Student: The target is subunit F of a V-type ATP synthase from the TACK group, with this sequence: MVNYMKIVAMGSQDFVAGLKLAGVSEGYVVHDPQDADAKLSTLIKRTDVTLILIEERYAIEISNFYDKYLKLKQPIVAIIPTGRVKEGVRDYMSELIKRTIGVEVVVK

The starting minibinder is: SSDEEKEEIIELLIEVMEDLSAIIAGLEEAVERLENSDLEDAEEAAEELEPIIDNLFKYYEKPEKQVKKLLQ

Predicted structure:
């Protein structure tokens, strides 16, 4: 009987280490999109993998990622955005923190 | 200068918080996809994600507290 029990993380060293610290049981550190693609093609054939969490920076560099991985119903492949926050959003958060330093000193 | 070093630390902590928030959001979406799937072990996998998400929220709290402390 097939049993889909594992959640697998794939990405940079910091991404994998952080998710493993949080409780993800299996992780693969990758260094380029070719490495990620090769490991993904093997992982999707495993019957014990239910969910693959792949860091966005590698996923967006793999040709035909949607047709190969995202459209699969088993396993579920989820792209996790990290370090890819739009510059405008990042600037807004930076501005909010800077306003909080100044605003909280003056207003509060 | 000390003020410039403090600002750099705050910016790094904000980046950590943004990354953690993005990861948490992605995992919450994965839970939703598992719950809407027909996979035999989908509920079990979604349940396994819950403590992982909880741990990431806890990791988020530390830089948040440090930023508040530095902004005093």
């Amino acid at each position: 009987m097939v049993n889909y029990m594992k959640i697998v993380a794939m990405g940079s060293q910091d991404f994998v280490a952080g998710l493993k610290l949080a409780g993800v049981s299996e992780g693969y550190v990758v260094h380029d999109p070719q490495d990620a693609d090769a490991k993904l093609s093997t992982l999707i054939k495993r019957t014990d993998v239910t969910l693959i969490l792949i860091e966005e920076r590698y996923a967006i560099e793999i040709s035909n990622f949607y047709d190969k991985y995202l459209k699969l119903k088993q396993p579920i492949v989820a792209i996790i955005p990290t370090g890819r926050v739009k510059e405008g959003v990042r600037d807004y958060m930076s501005e909010l923190i800077k306003r909080t330093i100044g605003v909280e000193v003056v207003v509060k | 200068s000390s003020d410039e070093e403090k600002e750099e630390i705050i910016e790094l902590l904000i980046e950590v918080m943004e990354d953690l928030s993005a990861i948490i959001a992605g995992l919450e979406e994965a839970v939703e996809r598992l719950e809407n799937s027909d996979l035999e072990d989908a509920e079990e996998a979604a349940e396994e994600l819950e403590p992982i998400i909880d741990n990431l929220f806890k990791y988020y709290e530390k830089p948040e507290k440090q930023v508040k402390k530095l902004l005093q």

Tutor: Every structure and binding outcome here comes from prediction, with nothing measured.

Student: What happens with L34Y and L39V?

Tutor: Predicted binding is much weaker. Leu34 in the binder's first helix and Leu39 in its loop both touch target Ile76, with Leu39 also reaching Gln74. The new design cannot be placed reliably. Tyrosine may crowd this spot or valine fall short, but the two effects cannot be separated.

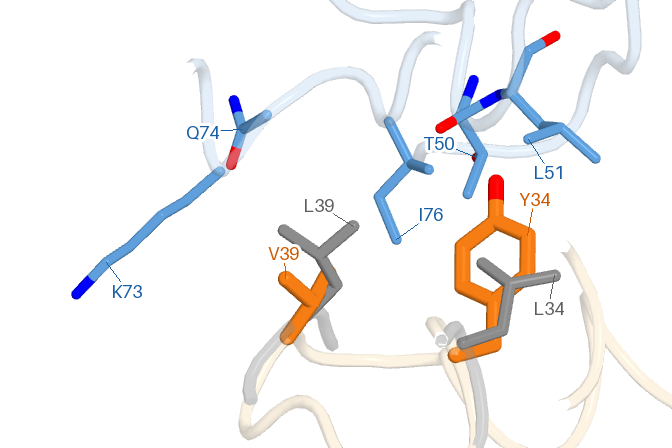
L34Y and L39V near target Gln74 and Ile76, with old side chains gray, new ones orange and target residues blue. Dashes in these pictures mark polar contacts in a single prediction; the text goes by what most predictions agree on, which may be fewer bonds.

Student: And I52Q with Y59K, in the second helix?

Tutor: Predicted affinity is far lower, with no dependable pose. Binder Ile52 covers target Ala22, Gly23 and Val24, while Tyr59 lies against target Leu21 and Ala22 and hydrogen-bonds to the Leu21 backbone. Polar replacements probably suit this greasy patch poorly.

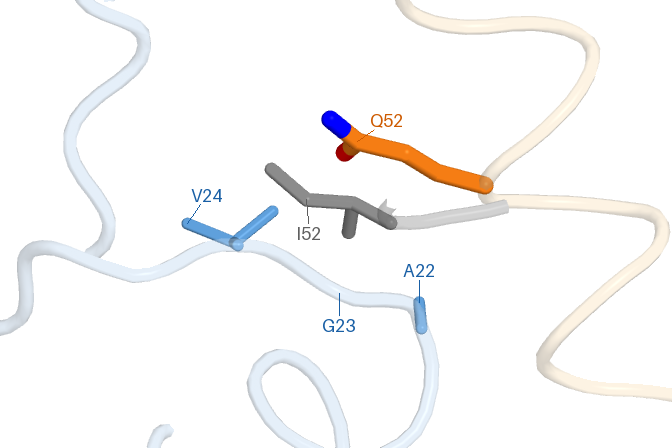
I52Q beside target Ala22, Gly23 and Val24.

Student: What about L39M alone?

Tutor: Predicted binding is stronger. Methionine keeps leucine's contacts with target Gln74 and Ile76 and adds Thr50, perhaps because a longer, flexible nonpolar chain can span all three. This becomes the current lead.

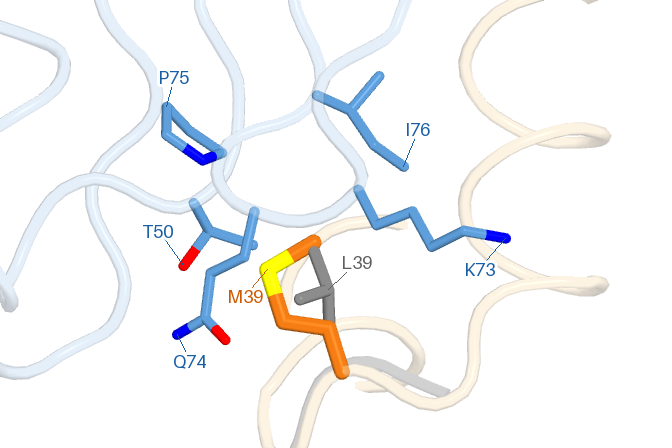
L39M among target Thr50, Gln74 and Ile76.

Student: Suppose that design takes R33F and M39H.

Tutor: Predicted affinity falls sharply, and the binder finds no convincing placement. Its Arg33 rests on target Ile76 and hydrogen-bonds to the Val77 backbone, a bond phenylalanine's side chain cannot make. Histidine is also stiffer and more polar than Met39. Either could be responsible.

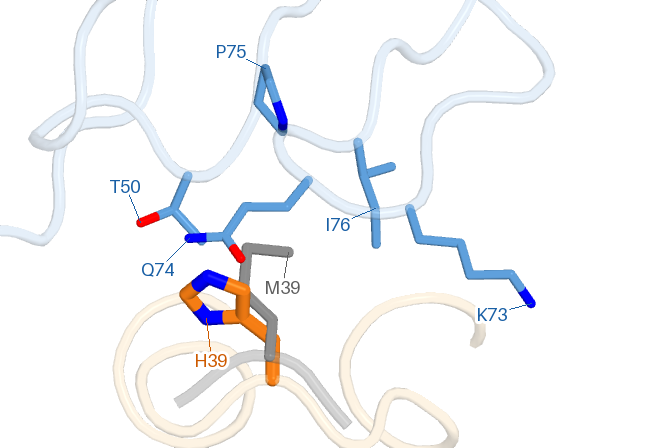
M39H near target Thr50, Gln74 and Ile76.

Student: How do L12H and D41L fare?

Tutor: Predicted affinity is about the same, so the current lead stays. Binder position 12 loses target Tyr92, while Leu41 keeps aspartate's contact with target Met5 and adds Asn3. The pose shifts, bringing binder Ile14 against target Lys98, and binder Glu18 against Ser94 and into a salt bridge with Arg90. Gains and losses may cancel.

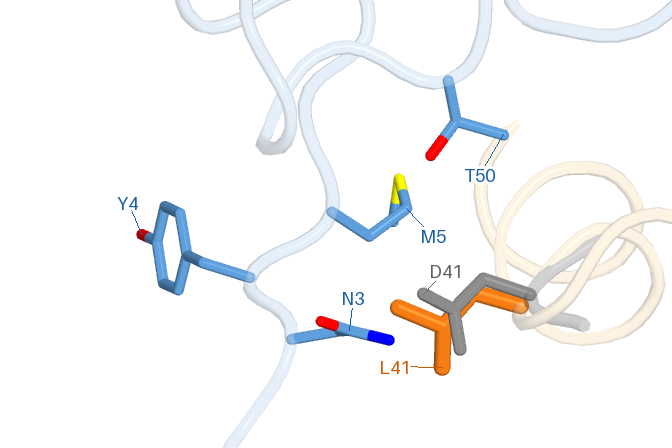
D41L beside target Asn3 and Met5.

Student: What do I23L and L49A do?

Tutor: They give weaker predicted binding. In a shifted pose, binder Leu23 keeps target Phe15 and Ile80 and adds Leu19 and Thr82. However, binder Leu49 sits on the target strand residues Ile7 and Leu51, whereas alanine only grazes Ile7. That lost hydrophobic cover is a plausible cause, though untested alone.

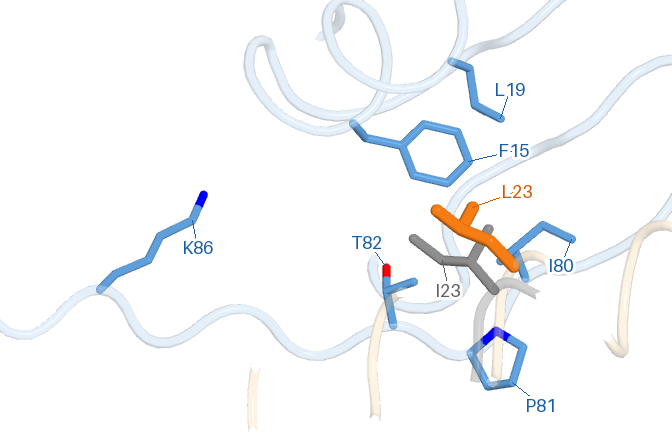
I23L among target Phe15, Leu19, Ile80 and Thr82.

Student: And A22S together with Y59F?

Tutor: Predicted affinity is higher, and both changes enter the current lead. The binder repositions, and its Ser22 touches target Thr82 as well as the Pro81 that alanine reached. Binder Phe59 gives up tyrosine's hydrogen bond but stays on target Leu21 and Ala22, suggesting that the ring matters more than the hydroxyl. Neither change can take sole credit.

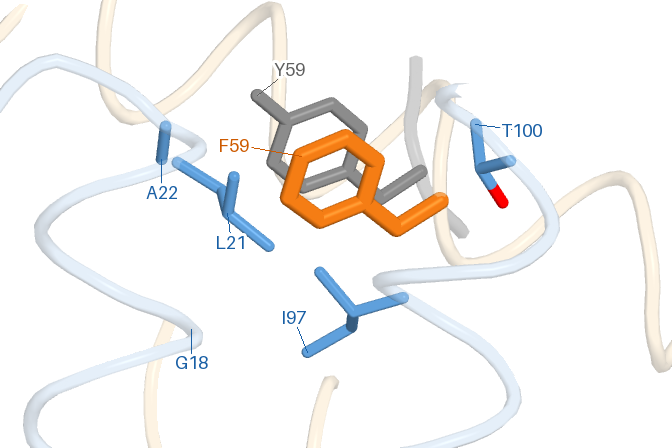
Y59F beside target Leu21 and Ala22.

Student: What comes of D41A and A45K?

Tutor: Much weaker predicted binding, and no trustworthy pose. Binder Asp41 touches target Met5, and Ala45 nestles against Met5 and Thr50. A long, charged lysine may not fit there, though shortening residue 41 could also contribute.

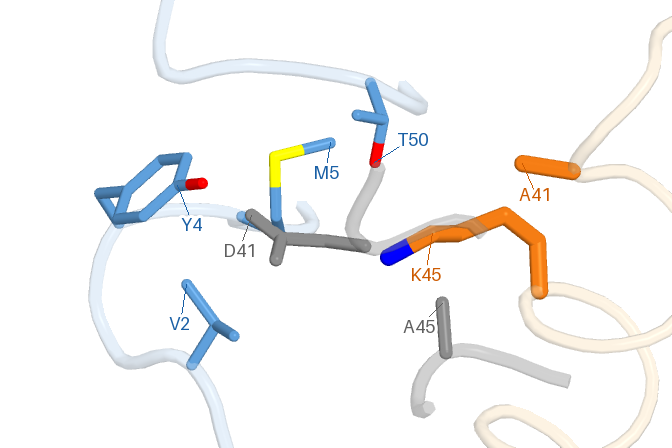
A45K and D41A near target Met5 and Thr50.

Student: What if A45L is the only change?

Tutor: Predicted affinity is far lower. Leucine adds target Ile7 to Met5 and Thr50, but the pose moves: binder Ala30 loses target Leu51, Arg33 loses its packing on Ile76, and Met39 loses Thr50. The extra bulk seems to wedge the surfaces apart.

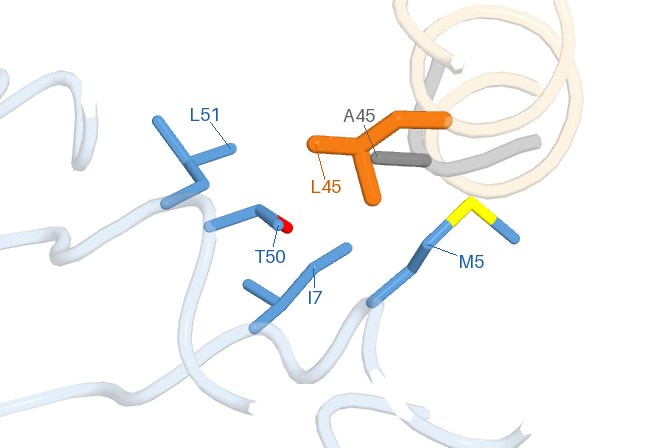
A45L among target Met5, Ile7, Thr50 and Leu51.

Student: How about V16W with N55M?

Tutor: The pair makes predicted binding much weaker. Binder Val16 touches target Met93, but tryptophan finds no lasting partner. Binder Met55 still meets target Ala22, yet lacks asparagine's hydrogen bond to its backbone. The pose shifts, and binder Phe59 slips off that same alanine.

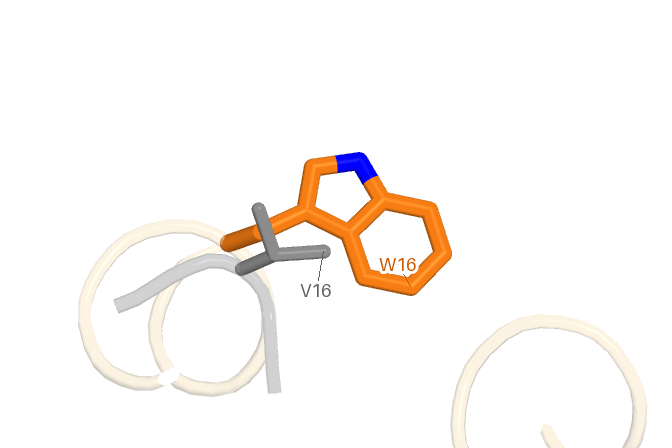
V16W, with no target residue near enough to show.

Student: And A30N, in the first helix?

Tutor: Predicted affinity drops steeply, with no reliable pose left. Binder Ala30 faces Leu51 on a hydrophobic target strand. Asparagine is larger and polar, so it probably crowds the site and buries an amide without partners.

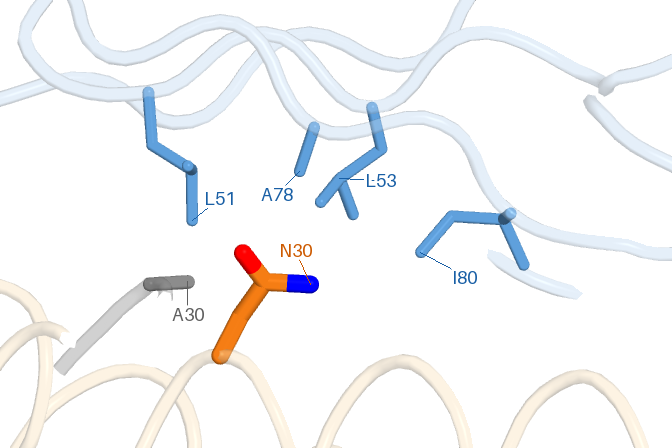
A30N facing target Leu51, Leu53, Ala78 and Ile80.

Student: What follows from S22G and L34V?

Tutor: Far weaker predicted binding. Binder Ser22 contacts target Pro81 and Thr82, whereas glycine just brushes Ile80 and Pro81. Binder Val34 retains target Ile76. As the pose moves, binder Leu71 gains target Ile101 and Ala45 loses Thr50. Both new residues favor helices less, which might add to the cost of looser packing.

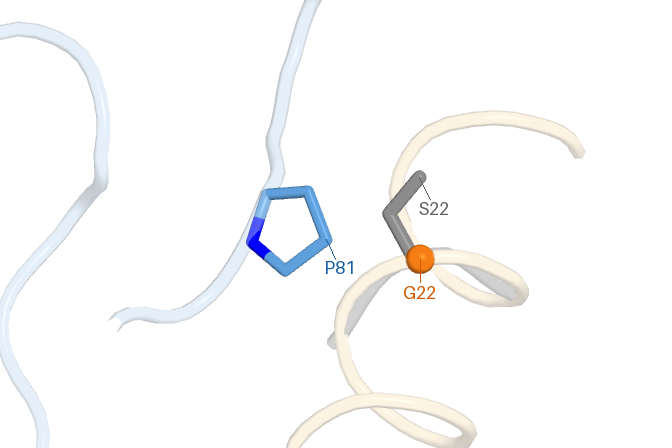
S22G beside target Pro81.

Student: What about E15T and F59L?

Tutor: Predicted affinity is lower. Binder position 15 loses target Val89, and position 59 loses target Leu21 and Ala22. Leucine is hydrophobic but apparently lacks the ring's reach, although either loss could matter.

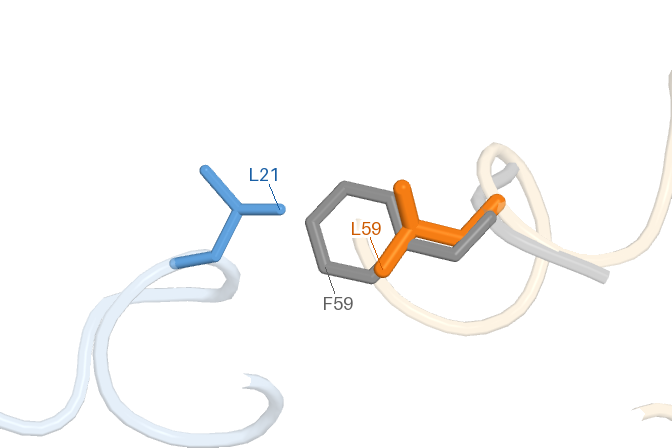
F59L near target Leu21.

Student: And F59H by itself?

Tutor: Predicted binding becomes much weaker. The pose shifts, and histidine keeps no consistent hold where phenylalanine covered target Leu21 and Ala22. A smaller, more polar ring seems a poor match for these nonpolar residues.

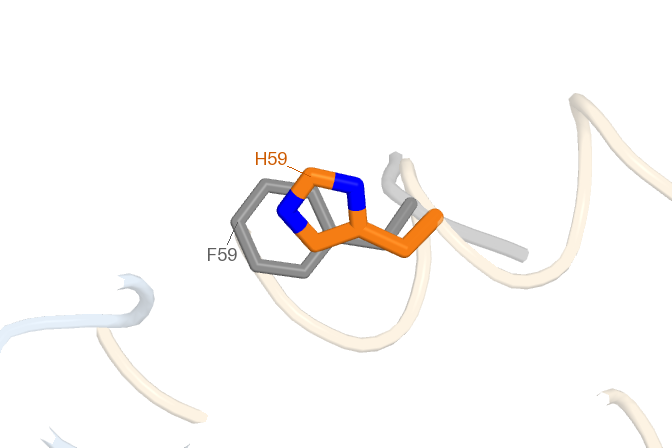
F59H, with no target residue within drawing range.

Student: How does S37Q do alongside N55M?

Tutor: Predicted affinity is much lower. Ser37 in the binder's loop only skims target Lys73 and Ile76, while glutamine hydrogen-bonds to the Lys73 backbone and leans on Ile76. But the pose changes, and binder Met39 loses target Thr50, Gln74 and Ile76. Binder Met55 again lacks the bond to target Ala22. Both designs with N55M suffer, which casts suspicion on it without isolating it.

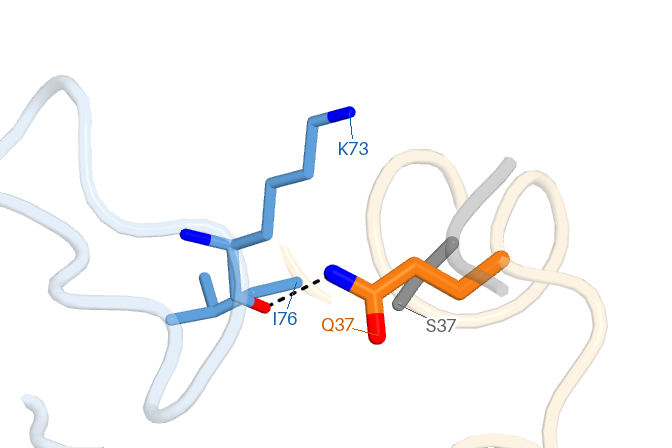
S37Q beside target Lys73 and Ile76.

Student: What happens with L12V and I23V?

Tutor: Predicted binding is essentially unchanged, and the current lead stands. Binder position 12 trades target Val89 for Tyr92. Binder Val23 keeps target Ile80 but loses Phe15 and Thr82. The contacts do not explain why this costs so little.

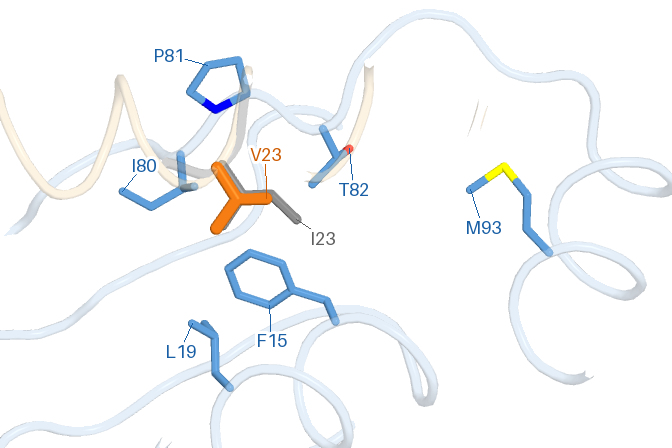
I23V near target Phe15, Ile80 and Thr82.

Student: And E11D with V16E?

Tutor: Predicted binding is stronger, making this the current lead. Binder Glu11 has no regular partner, but the shorter aspartate forms a salt bridge with target Lys98. Binder position 16 gives up target Met93, while Glu64 gains target Ile101. The new charge pair is an appealing explanation, but the changes come together.

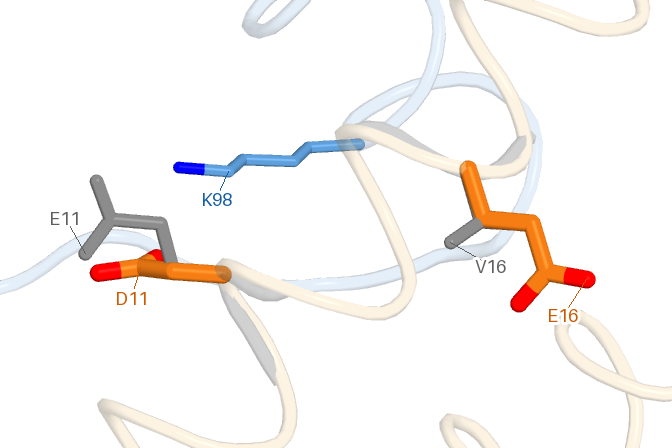
E11D and V16E, shown with target Lys98.

Student: What does D19N do?

Tutor: Predicted affinity stays about level. Asparagine, like aspartate, hydrogen-bonds to the backbone of target Gly83, so the charge appears dispensable. The current lead keeps Asp19.

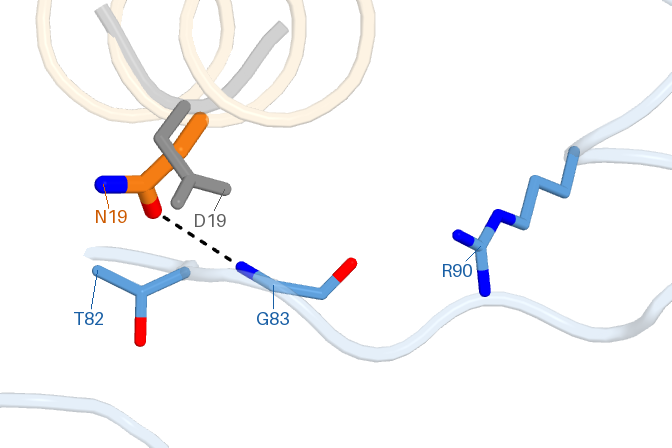
D19N near target Thr82, Gly83 and Arg90.

Student: Which design is best overall?

Tutor: The one carrying L39M, A22S, Y59F, E11D and V16E. Its predicted binding is far stronger than the starting design's, and its interface is confidently modelled. Its sequence is: SSDEEKEEIIDLLIEEMEDLSSIIAGLEEAVERLENSDMEDAEEAAEELEPIIDNLFKFYEKPEKQVKKLLQ

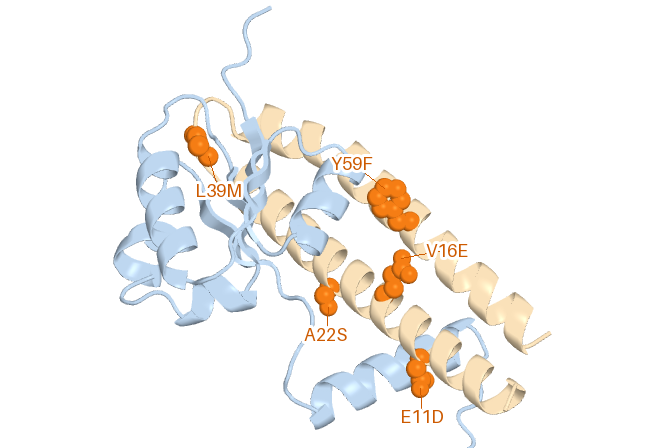
The final complex, with the target pale blue, the binder pale orange and side chains that differ from the start as orange spheres.

Student: So what does this target want from a binder?

Tutor: The predictions favor close nonpolar packing across the target's strands, with binder Leu27 on Leu53, Leu34 on Ile76, and Leu49 on Ile7 and Leu51. Binder positions 30 and 45 do best with alanine, and 39 with methionine. Over target Leu21 and Ala22, they favor a large aromatic ring at binder position 59, supported by hydrophobic Ile52 and Leu56.

Polar contacts complete the modelled interface. Binder Asp11 and Glu18 pair with target Lys98 and Arg90, while binder Asp19, Arg33 and Asn55 bond to the target backbone at Gly83, Val77 and Ala22. Binder positions 12, 19 and 23 tolerate some variation.

The predictions argue against bulk at binder positions 30 and 45, histidine at 59 and, less certainly, a polar residue at 52 or a trimmed Leu49. They also give little reason to chase a new contact that displaces established ones.